# Variants of a minibinder against a Spirochaetales DMP19 domain protein

The binder covers a mostly helical surface of the DNA mimic protein DMP19 C-terminal domain-containing protein from Spirochaetales. This surface mixes aromatic and acidic side chains with a polar stretch rich in asparagine, glutamine and glycine.

Target sequence: MNNLPKIKTEVIEKAKMSDDMWELLFLFIDEYVKMINSDENIIREFNPSQHTLLAFNYLYGQVCNGGFIQLIQNGYGAYIFSSPFAETVKLWGAEKTASIVKRAKPIYDKYKERLEAEVSMTDFSNLYSEITDFEPFEDEFYKIMDGDTKKINNYVLEHIHEFAEETL

Starting binder, 86 residues: KPKLKGFSKIQLRSLAQTGVDLYRAGKRKIYQQYRVRGEEPIEIEIEAENPEEFAEKVLELMEEVFDEEAYERLKEAFEDVLKLKE

Predicted complex (target, then binder):
């Protein structure tokens, strides 16, 4: 609402018709990234839905590439684990994602200082060999992530006004 | 070694966006891991002065590692992400 990107209705409607469920999601995520790139402080003005969609984008991409360790090492740990993200995405219907994040949180809390520290290349590799506790949750996420993405896409489809201001 | 395949558009977009985000946060040397089912993860170290140089170095490194489809998707991901940085 306060910092919703203004997007023409015809652009939103075209994205809604796409066979790619990420088309609509990236329409909004790209606008949020552009806003942050222009003013890093704007993220403080995002509503809970904007935060949750942006956070899901980080969760999905980072965990698929390098697991929770990489998500945390790249600075996204608190945005996922220390925020309302899991509670909100559960309300959107992505209950399996919420469960995974909630059950992984104690591992994040246990290793936070080590995982968030600046590391050498050797230390980076050692994180993966020494901290294996996330692996079962990563395996779960890989199995359910696309199903929950569809549920998130459905929520966004039904609540466009939470993500953008439509204009003519 | 066989070239890697099966990377989703989202994985490659995240790779590209992570580099840009870390550069904006002041990082100049970036370590990343990329997972392929059934293989050892790829770990990379990239030192760059700006996001465009980061993109060039990652693409150069991955040209011999990714199959043609994954490589082209990575190129597209960087093009999309770099348009957003202003």
């Amino acid at each position: 609402m306060n910092n919703l990107p203004k997007i023409k209705t015809e652009v939103i409607e075209k994205a809604k018709m796409s066979d790619d469920m990420w088309e609509l999601l990236f329409l909004f995520i790209d606008e949020y990234v552009k806003m942050i790139n222009s003013d890093e402080n704007i993220i403080r003005e995002f509503n809970p839905s904007q935060h949750t969609l942006l956070a899901f984008n980080y969760l999905y991409g980072q965990v698929c590439n390098g697991g929770f360790i990489q998500l945390i090492q790249n600075g996204y740990g608190a945005y996922i684990f220390s925020s309302p993200f899991a509670e909100t995405v559960k309300l959107w219907g992505a209950e399996k994602t919420a469960s995974i994040v909630k059950r992984a949180k104690p591992i994040y809390d246990k290793y936070k200082e080590r995982l968030e520290a600046e590391v050498s290349m050797t230390d980076f590799s050692n994180l993966y060999s020494e901290i294996t506790d996330f692996e079962p949750f990563e395996d779960e996420f890989y199995k359910i992530m696309d199903g929950d993405t569809k549920k998130i896409n459905n929520y966004v489809l039904e609540h466009i006004h939470e993500f953008a201001e439509e204009t003519l | 070694k066989p070239k890697l395949k099966g990377f989703s558009k989202i994985q490659l977009r995240s790779l590209a966006q992570t580099g840009v985000d870390l550069y904006r946060a002041g990082k100049r040397k970036i370590y990343q891991q990329y997972r392929v089912r059934g293989e050892e993860p790829i770990e990379i170290e990239i030192e760059a002065e700006n996001p465009e140089e980061f993109a060039e170095k990652v693409l150069e490194l991955m040209e011999e590692v990714f199959d043609e489809e994954a490589y082209e998707r990575l190129k597209e991901a960087f093009e999309d992400v770099l348009k957003l940085k202003e």

All structures and outcomes described here are computed rather than measured. Each variant makes an edit to the running best binder, which at first is the starting design.

1. Binder Gln11, in helix 1, lies against target Cys64 and Asn65, hydrogen bonding to the Cys64 backbone and to Asn65. What does Gln11Asn do? Prediction: The variant is far inferior by the score and is set aside. Asn11 keeps only the bond from its own backbone to target Asn65. The amide, on a side chain one carbon shorter, probably cannot reach its partners.

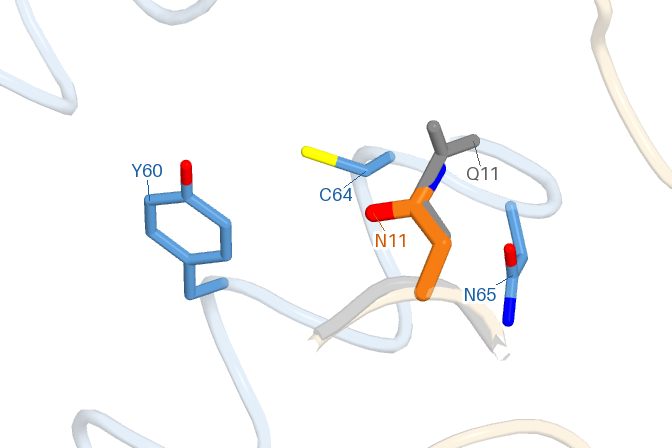
Gln11Asn is shown with the old side chain gray, the new one orange, and target Tyr60, Cys64 and Asn65 blue. Only one of the repeated predictions is pictured each time, with dashes for its possible hydrogen bonds; the discussion ignores those that don't recur across predictions.

2. In strand 2, binder Glu43 touches target Phe124 and Ser125 and hydrogen bonds to the serine. How does Glu43Leu fare? Prediction: The score is about level, so Glu43 stays. Leu43 rests against target Met121 and Phe124, while binder Arg35 loses its backbone bond to target Asn65, its contact with Gly66 and its salt bridge to Glu138. New hydrophobic contact may offset the lost polar bonds.

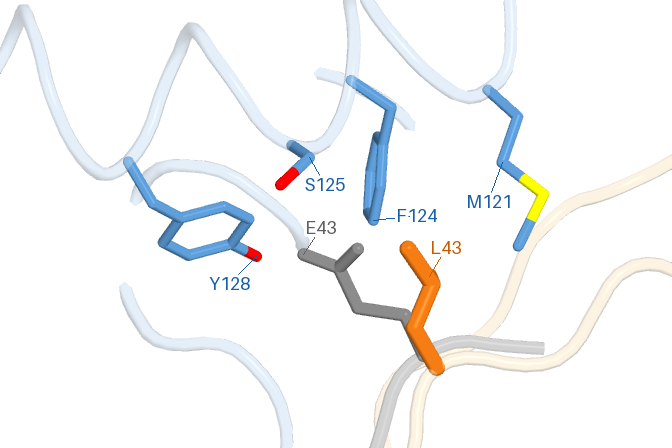
Glu43Leu is shown with target Met121, Phe124, Ser125 and Tyr128.

3. Binder Gln33, in strand 1, meets target Gly66, Phe124 and Tyr128, and its backbone bonds to Gln70. What follows from Gln33His? Prediction: It brings a predicted loss and is dropped. His33 retains the Gln70 bond and Tyr128 contact but leaves Gly66 and Phe124, and binder Glu43 also parts from target Phe124. The imidazole may suit this site less well, though the lost contacts need not be the cause.

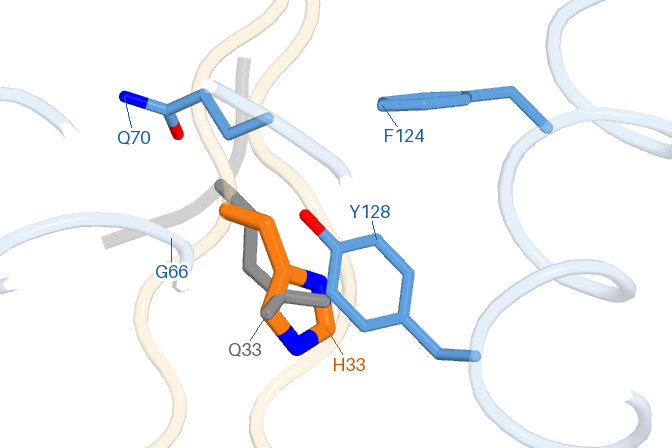
Gln33His appears beside target Gly66, Gln70, Phe124 and Tyr128.

4. Binder Ser14, in helix 1, sits against target Gly61 and hydrogen bonds to Gln62. What is the effect of Ser14Ala? Prediction: Little changes by the score, and Ser14 remains. Ala14 still touches Gly61 without bonding to Gln62, suggesting that a small side chain is enough here.

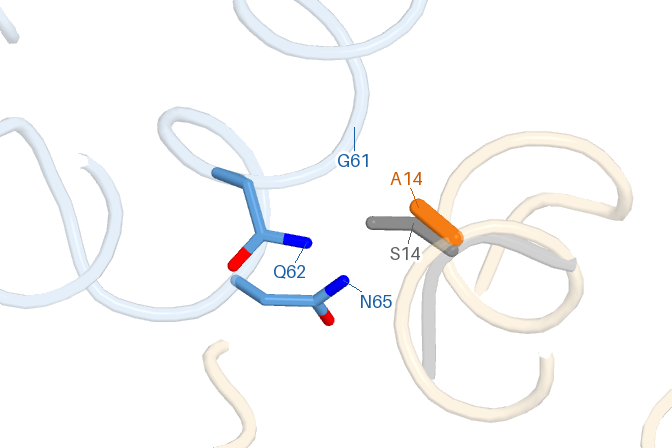
Ser14Ala is drawn with target Gly61, Gln62 and Asn65.

5. Binder Tyr34, in strand 1, only grazes target Asn65. What happens with Tyr34Glu? Prediction: A large predicted loss rules it out. The binder can no longer be placed reliably on the target. So faint a contact does not explain this, but the ring may support the binder's fold in a way that a charged glutamate cannot.

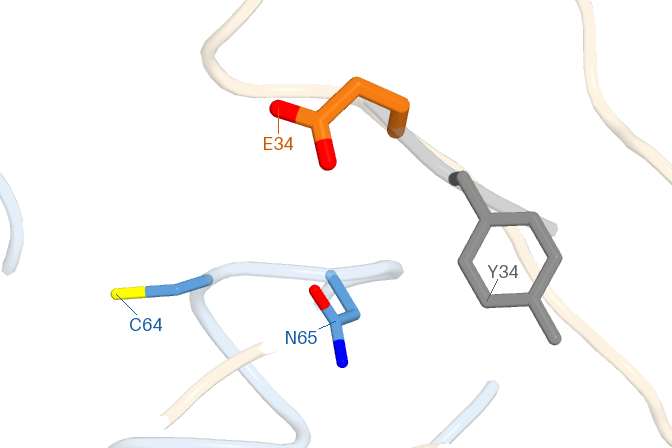
Tyr34Glu is shown near target Cys64 and Asn65.

6. Binder Gln11 both touches and hydrogen bonds to target Cys64 and Asn65. How does Gln11Leu compare? Prediction: By the score it is far inferior, and Gln11 stays. No dependable bound arrangement emerges. Leucine's side chain cannot hydrogen bond, and together with Gln11Asn this suggests that the site needs both glutamine's amide and its reach.

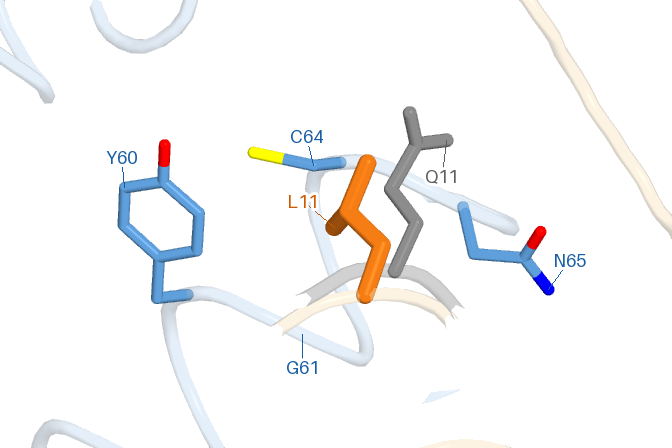
Gln11Leu appears with target Tyr60, Gly61, Cys64 and Asn65.

7. Binder Gln33 lies against target Gly66, Phe124 and Tyr128. What does the bulky ring of Gln33Trp bring? Prediction: The variant roughly ties with the running best and is not kept. Like histidine, Trp33 holds only the backbone bond to target Gln70 and contact with Tyr128. Binder Arg24, Arg35 and Glu43 also lose some packing. The contacts do not explain why tryptophan is tolerated when histidine is not.

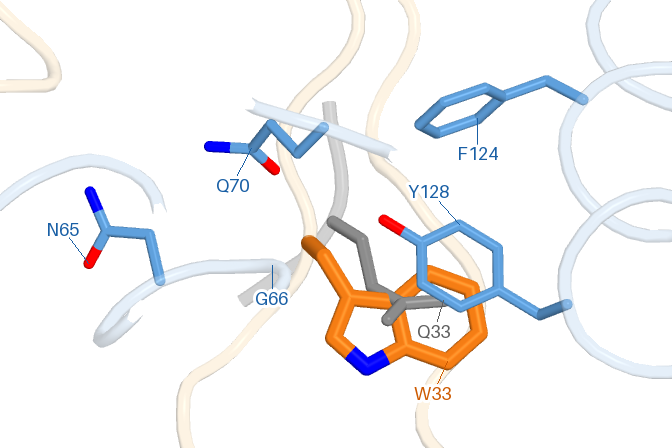
Gln33Trp is drawn among target Asn65, Gly66, Gln70, Phe124 and Tyr128.

8. Binder Ser14 contacts target Gly61 and Gln62 from within helix 1. Where does Ser14Pro rank? Prediction: The predicted loss is large, so serine is retained. The modelled complex has no trustworthy arrangement. Since alanine is tolerated, the likely cause is proline's ring, which removes a backbone hydrogen bond donor and tends to distort helices.

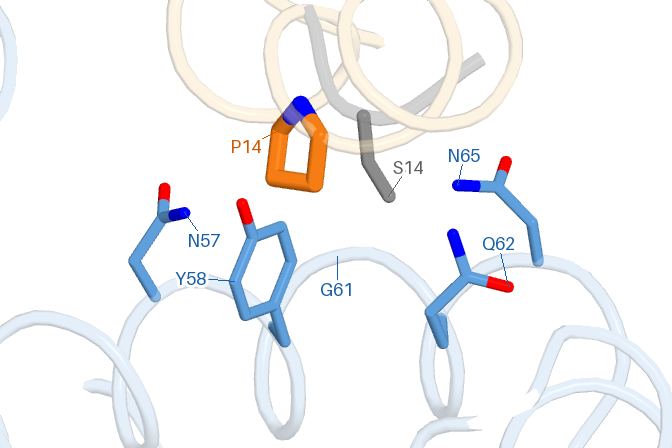
Ser14Pro is shown with target Asn57, Tyr58, Gly61, Gln62 and Asn65.

9. From a loop, binder Arg35 touches target Asn65 and Gly66, bonds backbone to backbone with Asn65, forms a salt bridge with Glu138 and hydrogen bonds to Tyr142. What comes of Arg35Asn? Prediction: The score is essentially unchanged, and Arg35 stays. Asn35 merely brushes target Asn65, and binder Glu43 leaves target Phe124. However, binder Gln32 now bonds to target Gln70, and binder Arg37 forms a salt bridge with target Glu135, which may compensate.

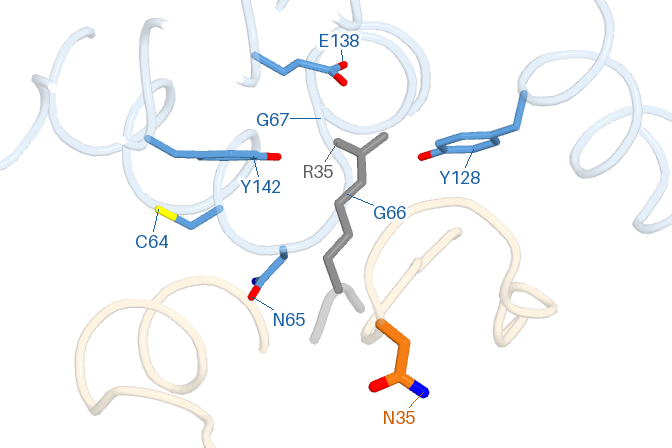
Arg35Asn appears with target residues including Asn65, Gly66, Glu138 and Tyr142.

10. Binder Arg13, in helix 1, rests on target Phe26 and forms a salt bridge with Asp30. What does Arg13Gly do? Prediction: This variant is far inferior by the score and is discarded. Its position on the target is uncertain. Glycine has no side chain for either contact, and its flexibility probably destabilizes the helix as well.

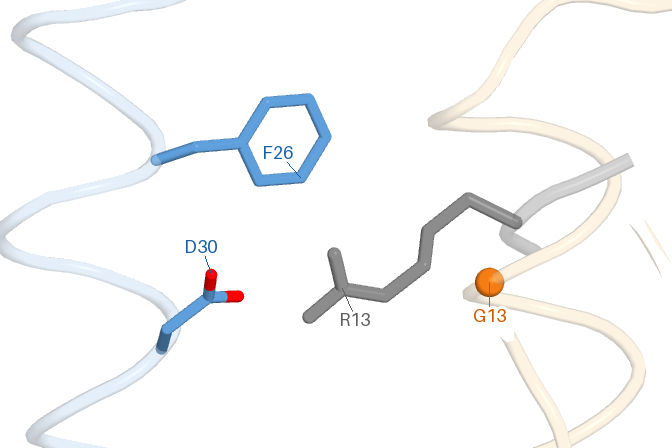
Arg13Gly is drawn beside target Phe26 and Asp30.

11. Binder Lys9, in helix 1, forms a salt bridge with target Asp20. How does Lys9Arg fare? Prediction: A predicted gain makes this the running best. Arg9 keeps the salt bridge, while binder Arg24 loses packing against target Asn37 and binder Arg35 loses its bond to target Tyr142. The broad guanidinium group may suit this acidic patch better, although the contacts show no clear cause.

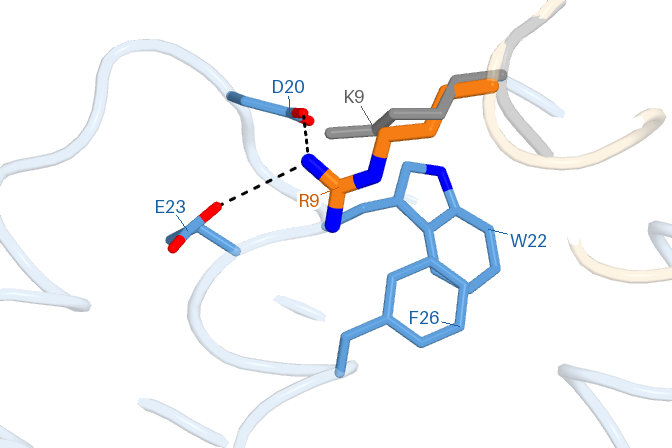
Lys9Arg is shown with target Asp20, Trp22, Glu23 and Phe26.

12. In helix 3, binder Lys85 makes only glancing contact with target Lys34. What follows from Lys85Leu? Prediction: The variant is superior by the score, and Leu85 joins Arg9 in the running best. Leu85 just skims target Asn37. Binder Asp21, Gln32 and Arg35 gain hydrogen bonds to target Tyr76, Asn74 and Tyr142, respectively, while binder Thr18 loses packing on target Asn74 and binder Tyr31 loses a bond to the target Met121 backbone. Removing a positive charge near target Lys34 may help the binder settle.

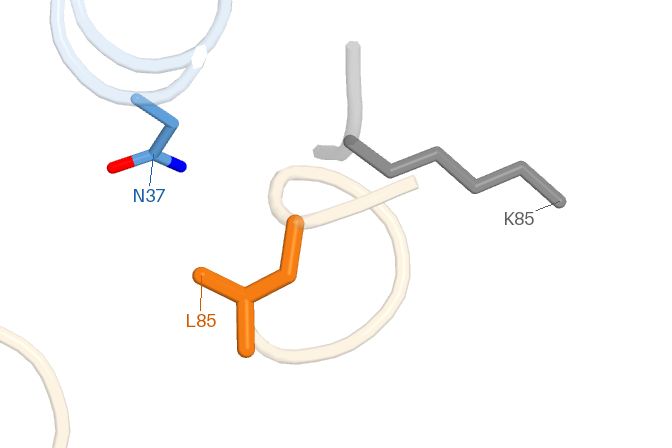
Lys85Leu appears next to target Asn37.

13. Binder Leu22, in helix 1, leans on target Asn74. What is the effect of Leu22Ala? Prediction: There is no clear predicted gain or loss, and Leu22 remains. Ala22 has no lasting target contact. Binder Asp21 and Gln32 lose their bonds to target Tyr76 and Asn74, and binder Tyr34 loses packing on target Asn65, while binder Tyr31 regains its bond to target Met121. The leucine's contact seems dispensable.

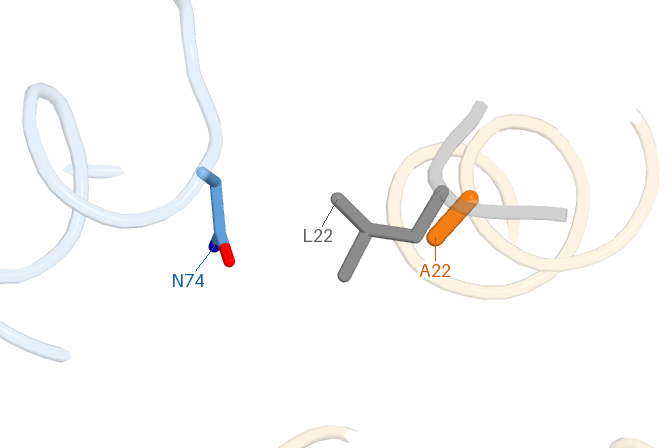
Leu22Ala is drawn with target Asn74.

14. In the running best, binder Tyr34 sits against target Asn65. What happens with Tyr34Phe? Prediction: The edit yields a predicted gain and is carried forward. Phe34 keeps that contact, binder Ser14 adds a bond to the target Gln62 backbone, and binder Tyr31 reaches target Val119. Taken with Tyr34Glu, this suggests that the ring is useful and fits better without its hydroxyl.

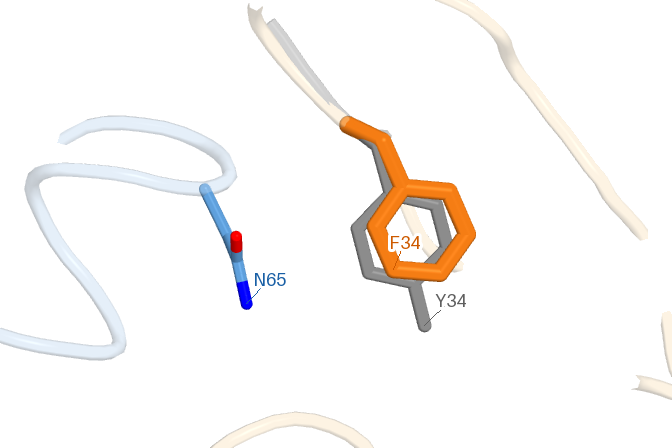
Tyr34Phe is shown beside target Asn65.

15. Binder Ile10, in helix 1, nestles among target Trp22, Phe26 and Tyr60. How does Ile10Tyr compare? Prediction: It comes out about even, so Ile10 stays. Tyr10 keeps Trp22 and Phe26 but trades Tyr60 for a hydrogen bond to target Asp20. Binder Gln17 and Thr18 gain packing, while binder Arg9 leaves target Glu23 and Phe26 and binder Ser14 loses its bond to the target Gln62 backbone. These changes plausibly cancel.

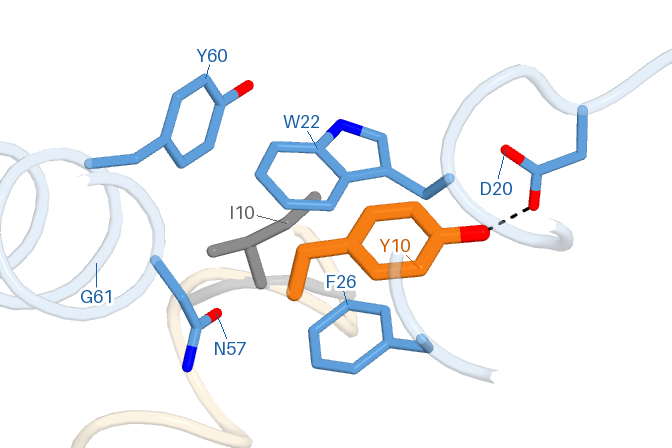
Ile10Tyr appears with target residues including Asp20, Trp22, Phe26 and Tyr60.

The overall best design carries Lys9Arg, Tyr34Phe and Lys85Leu. It is far superior to the start by the score, and its interface is predicted with confidence.

Final sequence: KPKLKGFSRIQLRSLAQTGVDLYRAGKRKIYQQFRVRGEEPIEIEIEAENPEEFAEKVLELMEEVFDEEAYERLKEAFEDVLKLLE

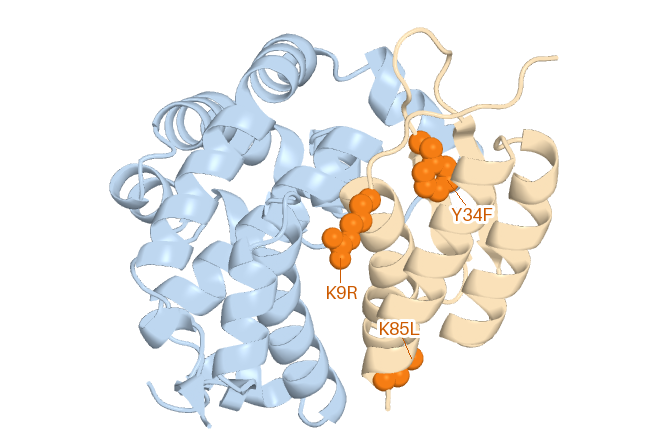
The final complex shows the target in pale blue, the binder in pale orange and the side chains that differ from the start as orange spheres.

The predictions favor a binder anchored by helix 1. Binder Gln11 supplies an amide long enough to reach target Cys64 and Asn65, and binder Arg9 and Arg13 pair with target Asp20, Glu23 and Asp30 while lying against Phe26. Binder position 10 accepts isoleucine or tyrosine against the target's aromatic patch, and position 14 accepts a small serine or alanine against target Gly61. Elsewhere on the binder, the predictions favor phenylalanine at 34 and leucine at 85, while positions 22, 35 and 43 tolerate the replacements tried. They argue against shortening Gln11 or making it hydrophobic, and against glycine at 13, proline at 14, histidine at 33 and glutamate at 34.